# A nanobody against a helix-turn-helix transcriptional regulator

Our target was a helix-turn-helix transcriptional regulator from the Terrabacteria group, possibly just one domain of it: MTNSKQINIYNVIGKNIKKYRKEKGFTQRKLAETLLLSESFIAKLESDTYQTISIDTLEQIAIFLNVDITNFFDKSIVEEKKELVMS

We started from this nanobody: QVQLVESGGGLVQAGGSLRLSCAASGSILIIMTMGWYRQAPGKERELVAAITLLGTIKYADSVKGRFTISRDNAKNTVYLQMNSLKPEDTAVYYCNFTPVVEGGTRLVTLDYWGKGTPVTVSS

In silico complex, binder last:
């Protein structure tokens, strides 16, 4: 049974890539073309679909976007309404 | 102020080899991707090979196994070793560098192209 609130790390990564890509002013196409990736791969990575990514590719994206690679693992991008009871 | 200097082209017999090089001068930029394109008379410019900063490589199907791209990041130089040359490889070869620079709070990619180096492969 799949828990609908269980965090998929690849969705965390993809949503953070989307955030920083947009912040830096790049389209999916520009990101893909510059790094020799397909636009379809970037689109799937940033969507809710299941799309894996190698660490080498992730490092190239981090360098291209000029962000620390650890920013792509920030789970707060998907965990917005789960902190009900701790305060 | 990035200037690209190509070398290594010329005339060669079919089956022979050439090594192209292209260096960026006057630049301290990080160059994300370097590549080689070619244009034969009457045809559109096409990608031959490209290589990213961390070594991801893409080749055109027509050159796989015969051409090898490499880069020297310390010298901002890209190389194309062309072996087993065929008359169909005859074209003007252009190098392309794509640095990324800051434009205020955003990033911008730039495209730099060499002037081209002719390669002729005689049958």
């Amino acid at each position: 049974m799949t828990n609908s609130k269980q965090i998929n790390i690849y969705n965390v990564i993809g949503k953070n890539i989307k955030k920083y890509r947009k912040e830096k002013g790049f389209t999916q196409r520009k990101l893909a073309e510059t790094l020799l990736l397909s636009e379809s791969f970037i689109a799937k990575l940033e969507s809710d679909t299941y799309q894996t990514i190698s660490i080498d590719t992730l490092e190239q994206i981090a360098i291209f976007l000029n962000v620390d690679i650890t920013n792509f693992f920030d789970k707060s991008i998907v965990e917005e309404k789960k902190e009900l009871v701790m305060s | 102020q990035v200037q690209l200097v190509e070398s290594g082209g010329g005339l060669v017999q079919a089956g022979g080899s050439l090594r192209l090089s292209c260096a960026a001068s006057g630049s301290i930029l990080i160059i994300m991707t370097m590549g080689w394109y070619r244009q034969a008379p009457g045809k559109e410019r096409e990608l031959v090979a490209a290589i990213t900063l961390l070594g991801t490589i893409k080749y055109a199907d027509s050159v796989k196994g015969r051409f090898t791209i490499s880069r020297d990041n310390a010298k901002n130089t890209v190389y194309l070793q062309m072996n087993s040359l065929k008359p169909e490889d005859t074209a003007v070869y252009y190098c392309n560098f794509t640095p990324v620079v800051e434009g205020g709070t955003r990033l911008v990619t730039l495209d730099y192209w060499g002037k081209g180096t002719p390669v002729t492969v005689s049958s």

The site combined the target's hydrophobic F26, L35, L36, I63, F64 and L65 with polar residues such as K24, T34 and Q60. All three binder CDR loops reached it, and I'll number both chains sequentially, without an antibody scheme.

Every structure and outcome here was inferred by computational prediction, not measured. Each candidate was built from and compared with the template, the best design so far, which changed only when I say so.

## Around the target's Q60 and F64

We began with G55L, where the binder's CDR2 glycine only grazed the target's Q60. Against the template, predicted binding was weaker. No reliable pose emerged to explain why, though the loop may have needed glycine's backbone freedom.

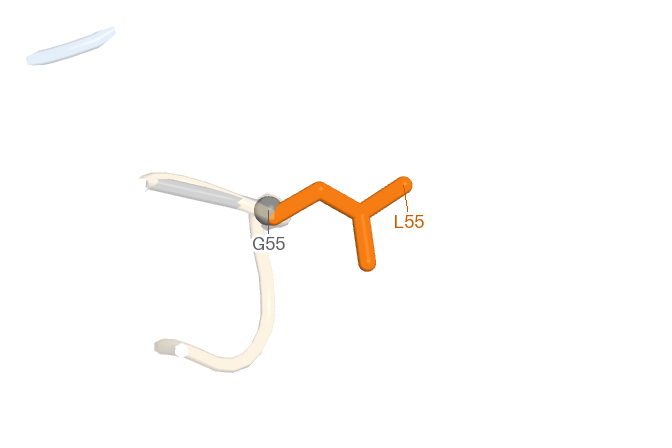
G55L laid onto the earlier pose, with the old residue gray and the new one orange; target residues, blue elsewhere, are too distant to be drawn. Here and below, any dashes link polar atoms that lie close in one sampled model; the text follows the consensus of the predictions, so the two can differ.

V100T changed a CDR3 valine resting against the target's F64. Bearing this substitution, the binder was predicted to bind much less strongly, and its placement became uncertain. Threonine is nearly valine's shape, so I suspect the cost was a hydroxyl in a greasy spot.

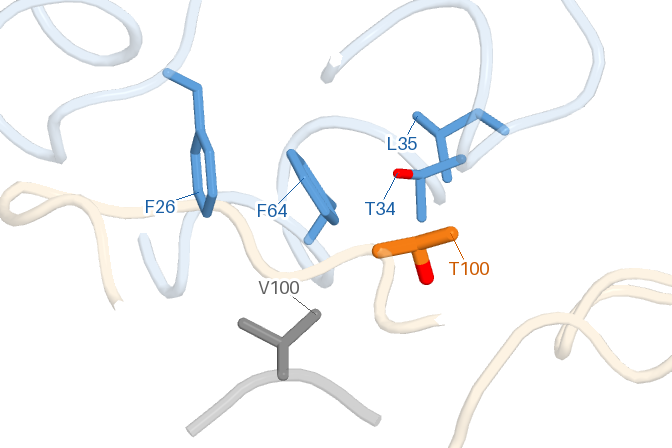
V100T laid onto the earlier pose, with the target's F26, T34, L35 and F64.

T52Y replaced a CDR2 threonine that touched the target's L35 and L36 and hydrogen-bonded to Q60. The variant showed greatly reduced predicted binding. It found no dependable pose, and the ring was probably too large for that space.

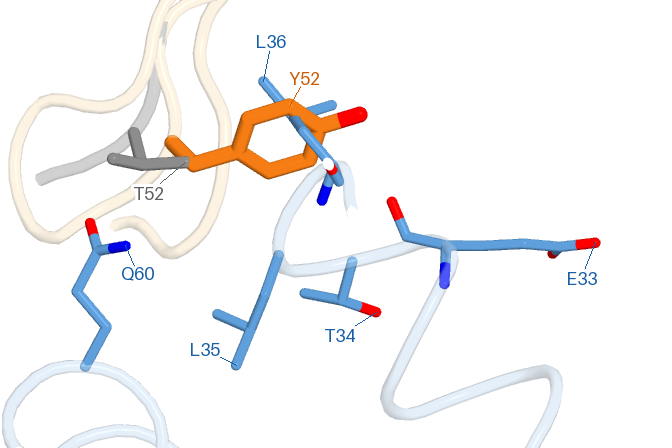
T52Y laid onto the earlier pose, with the target's L35, L36 and Q60.

## The target's L36 and F26 flanks

The next candidate combined A50L, L53Y, K58R and L107P. The binder's A50 had met the target's L36, K58 had skimmed it, and L53 had leaned on I63. L107 had contacted the target's K24, F26 and L65, with a backbone-to-backbone hydrogen bond to K24.

Compared with the template, predicted binding was far weaker, with no trustworthy pose. Proline lacks a backbone NH and could have disrupted that pairing, but we can't single out one substitution.

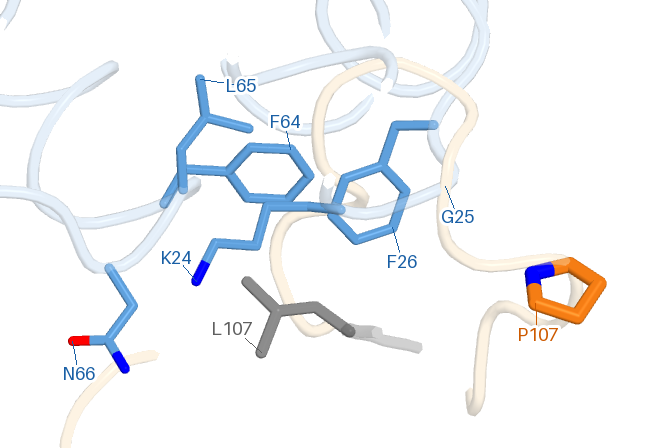
L107P laid onto the earlier pose, with the target's K24, F26 and L65.

T33I altered a CDR1 threonine that touched the target's L36 and hydrogen-bonded to the backbone of T34. With isoleucine, the binder was expected to bind less strongly. The pose was uncertain, but losing the hydroxyl plausibly cost that bond.

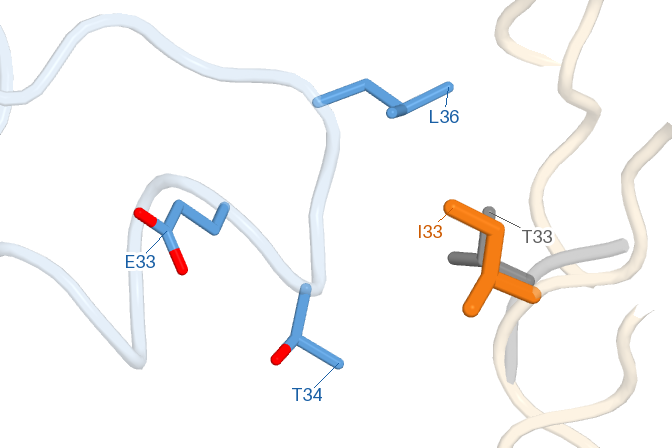
T33I, with the target's E33, T34 and L36.

T109G removed a CDR3 side chain nestled against the target's F26, K30 and F64. This variant showed sharply reduced computed binding and could not be placed reliably. Glycine probably left a gap and loosened the loop.

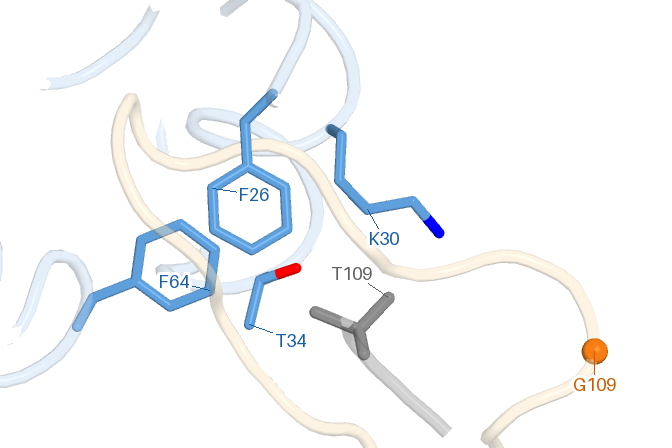
T109G laid onto the earlier pose, with the target's F26, K30 and F64.

## The target's I63 and K24

L54V shortened a CDR2 leucine that lay along the target's E59, Q60 and I63, its backbone hydrogen-bonded to Q60. Relative to the template, modelled binding was weaker and the pose unresolved. Valine may have lacked the reach to cover that stretch of helix.

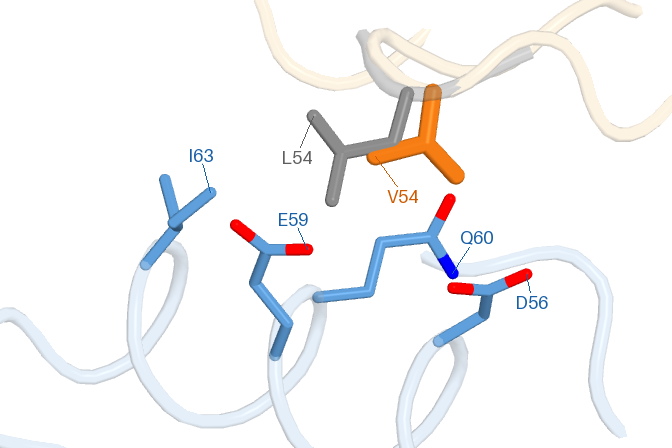
L54V, with the target's E59, Q60 and I63.

R106Q replaced a CDR3 arginine lying against the target's K24 and G25. Carrying it, the binder was predicted to bind about as strongly as before. Glutamine touched K24 but not G25, and the binder's L54 lost contact with I63. The positive charge seemed dispensable, and we kept the template.

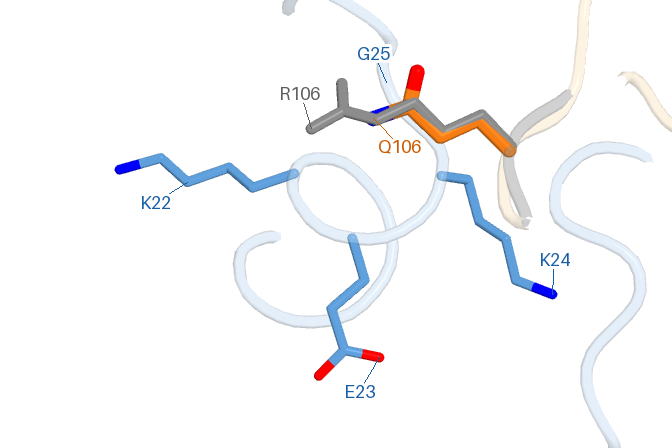
R106Q, with the target's E23, K24 and G25.

## The target's L35, L36 and Q60

Then came T52P, T56N, T98A and T105S together. The binder's T52 and T56 had both hydrogen-bonded to the target's Q60, while T98 had brushed T34, and T105 had brushed E23 and K24. The variant showed much poorer predicted binding, without a credible pose. Disturbing both bonds to Q60 may have mattered, though the individual effects were inseparable.

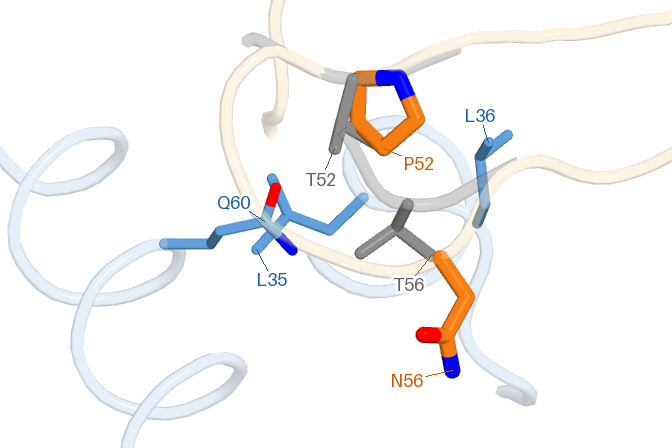
T52P and T56N laid onto the earlier pose, with the target's L35, L36 and Q60.

Another candidate joined T33M, T52Q, L53V and L107I. The original residues had engaged the target's T34 and L36, its L35, L36 and Q60, its I63, and its K24, F26 and L65, respectively. Against the template, expected binding was far weaker, and no clear arrangement emerged. Replacing two hydrogen-bonding threonines was one possible cause among several.

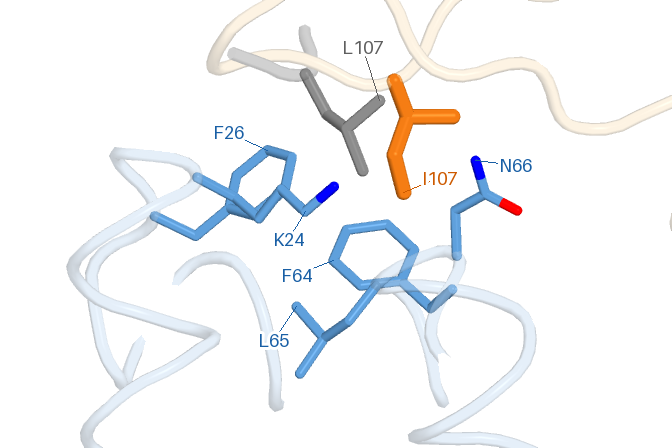
L107I, with the target's K24, F26 and L65.

T52S returned to the threonine beside the target's L35, L36 and Q60. With serine, the binder was predicted to bind less strongly, and its position was doubtful. Serine keeps the hydroxyl, so the methyl group probably mattered too. Together with the tyrosine result, this suggested a space closely fitted to threonine.

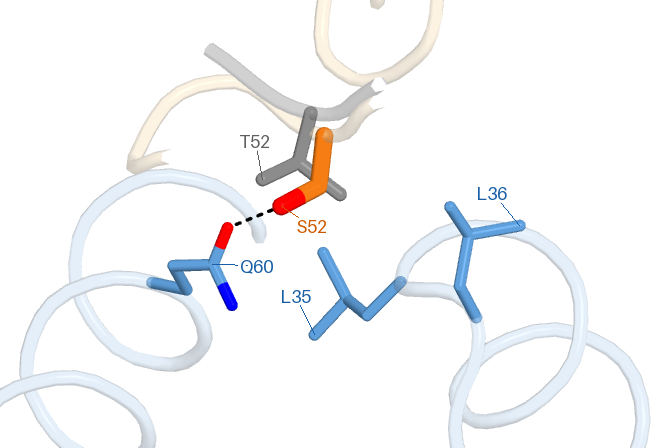
T52S, with the target's L35, L36 and Q60.

## The target's I63 and F64

L53I changed the shape of the CDR2 residue leaning on the target's I63. The variant showed improved predicted binding and became the template. Isoleucine merely grazed Q60, and the binder's R106 lost contact with G25, so the contacts didn't explain the gain. Perhaps branching nearer the backbone steadied the loop.

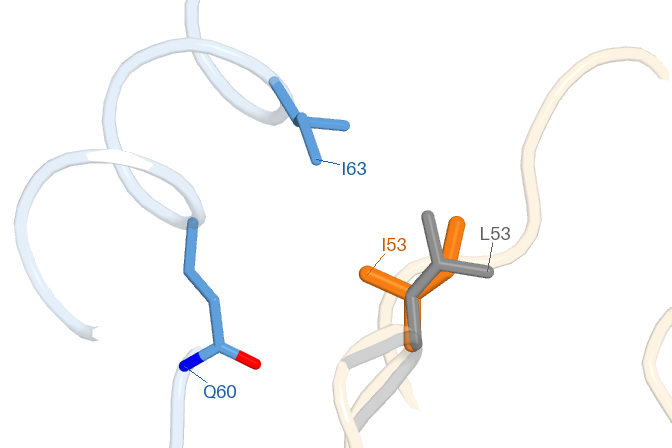
L53I, with the target's Q60 and I63.

I53D put a charge where that isoleucine had lightly touched the target's Q60. Beside the new template, predicted binding was far weaker, with no settled pose. A carboxylate was probably ill suited to the hydrophobic I63 nearby.

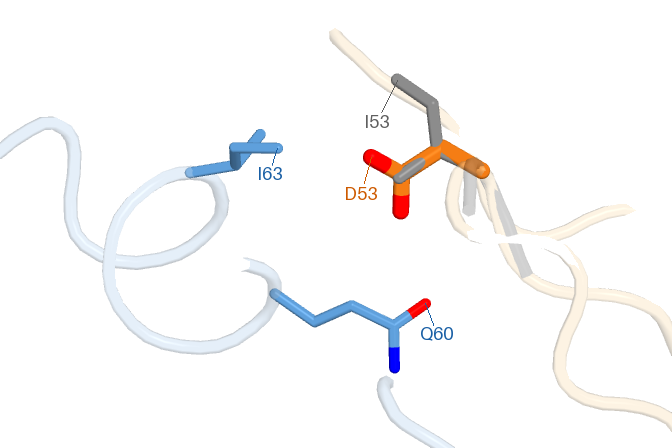
I53D laid onto the earlier pose, with the target's Q60 and I63.

V100E revisited the valine against the target's F64. Bearing glutamate, the binder was expected to bind much less strongly and had no convincing placement. As with threonine, the likely problem was burying a polar group against an aromatic surface.

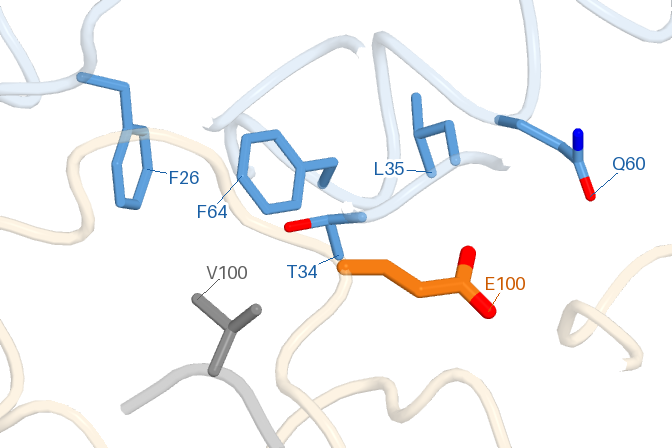
V100E laid onto the earlier pose, with the target's F26, L35 and F64.

## The binder's CDR1 and CDR3

L29G removed a CDR1 side chain that made no consistent contact with the target. The variant showed improved computed binding, and we carried it forward alongside L53I. Glycine made no lasting contact either, so any benefit was presumably indirect, perhaps through loop shape.

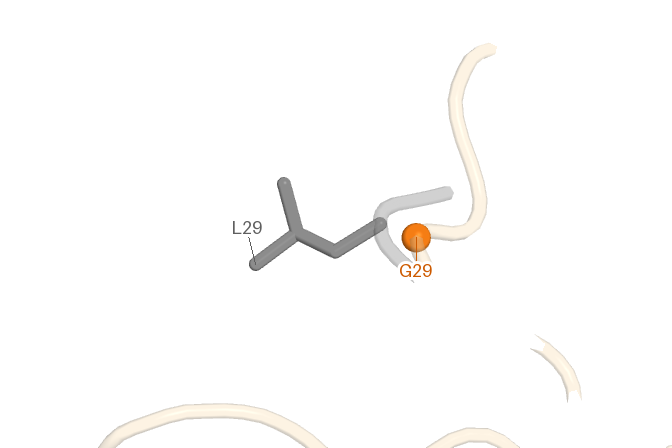
L29G, with no target residue close enough to be drawn.

P99A, G103A, R106L and V108I arrived together in CDR3. The binder's P99 and G103 had no persistent target contacts, R106 met the target's K24 and G25 in this template, and V108 just reached F26.

Against the template, predicted binding was stronger, and all four were kept. The alanines stayed clear of the target, L106 touched K24, and I108 still only skimmed F26. Elsewhere, the binder's I53 gained contact with I63, and V100 with F26. The loop may have settled more snugly, but no single substitution could take the credit.

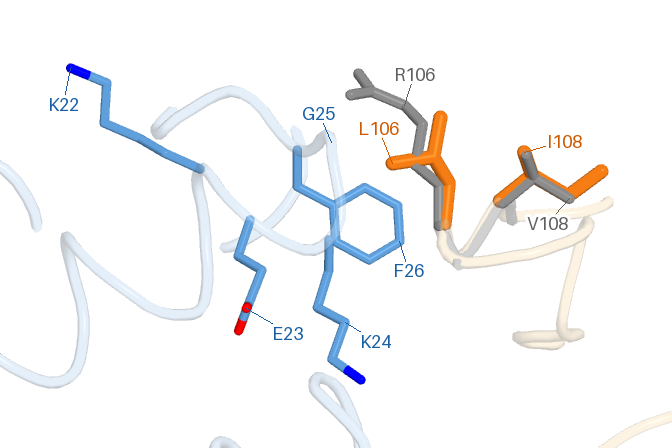
R106L and V108I, with the target's K24, G25 and F26.

## The whole interface

That candidate was the best overall, carrying L29G, L53I, P99A, G103A, R106L and V108I. Its interface was confidently modelled, and its predicted binding far exceeded the starting design's. Here is its sequence: QVQLVESGGGLVQAGGSLRLSCAASGSIGIIMTMGWYRQAPGKERELVAAITILGTIKYADSVKGRFTISRDNAKNTVYLQMNSLKPEDTAVYYCNFTAVVEAGTLLITLDYWGKGTPVTVSS

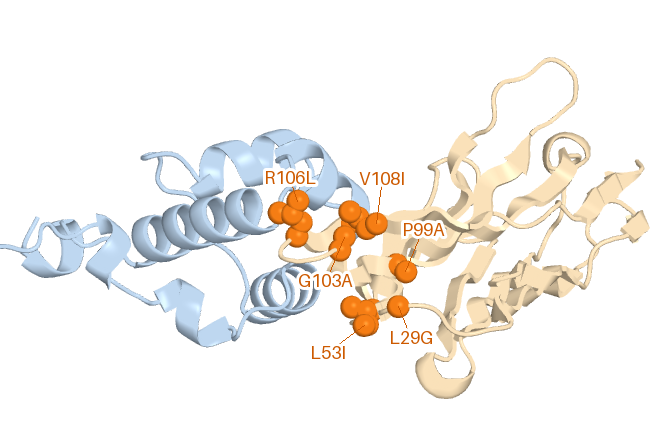
The final complex, with the target pale blue, the binder pale orange and the side chains changed from the start as orange spheres.

So what did this target want? The predictions favored hydrophobic cover from the binder: V100 against the target's F26 and F64, I53 against I63, and the longer L54 along E59, Q60 and I63. They also favored threonines, with T33 bonding to the target's T34 backbone, T52 fitting L35 and L36 while bonding to Q60, and T109 meeting F26, K30 and F64.

The final model also had the binder's M32 against the target's T34, I63 and F64, A50 against L36, L107 paired with the K24 backbone, and E102 hydrogen-bonded to N66, though none was tested alone.

The predictions argued against polar side chains at binder position 100, an acid at 53, resizing T52, losing the hydroxyl at 33, trimming L54 or T109, and leucine at 55. They left more freedom at the periphery, where position 106 needed no charge and glycine was preferred to leucine at 29.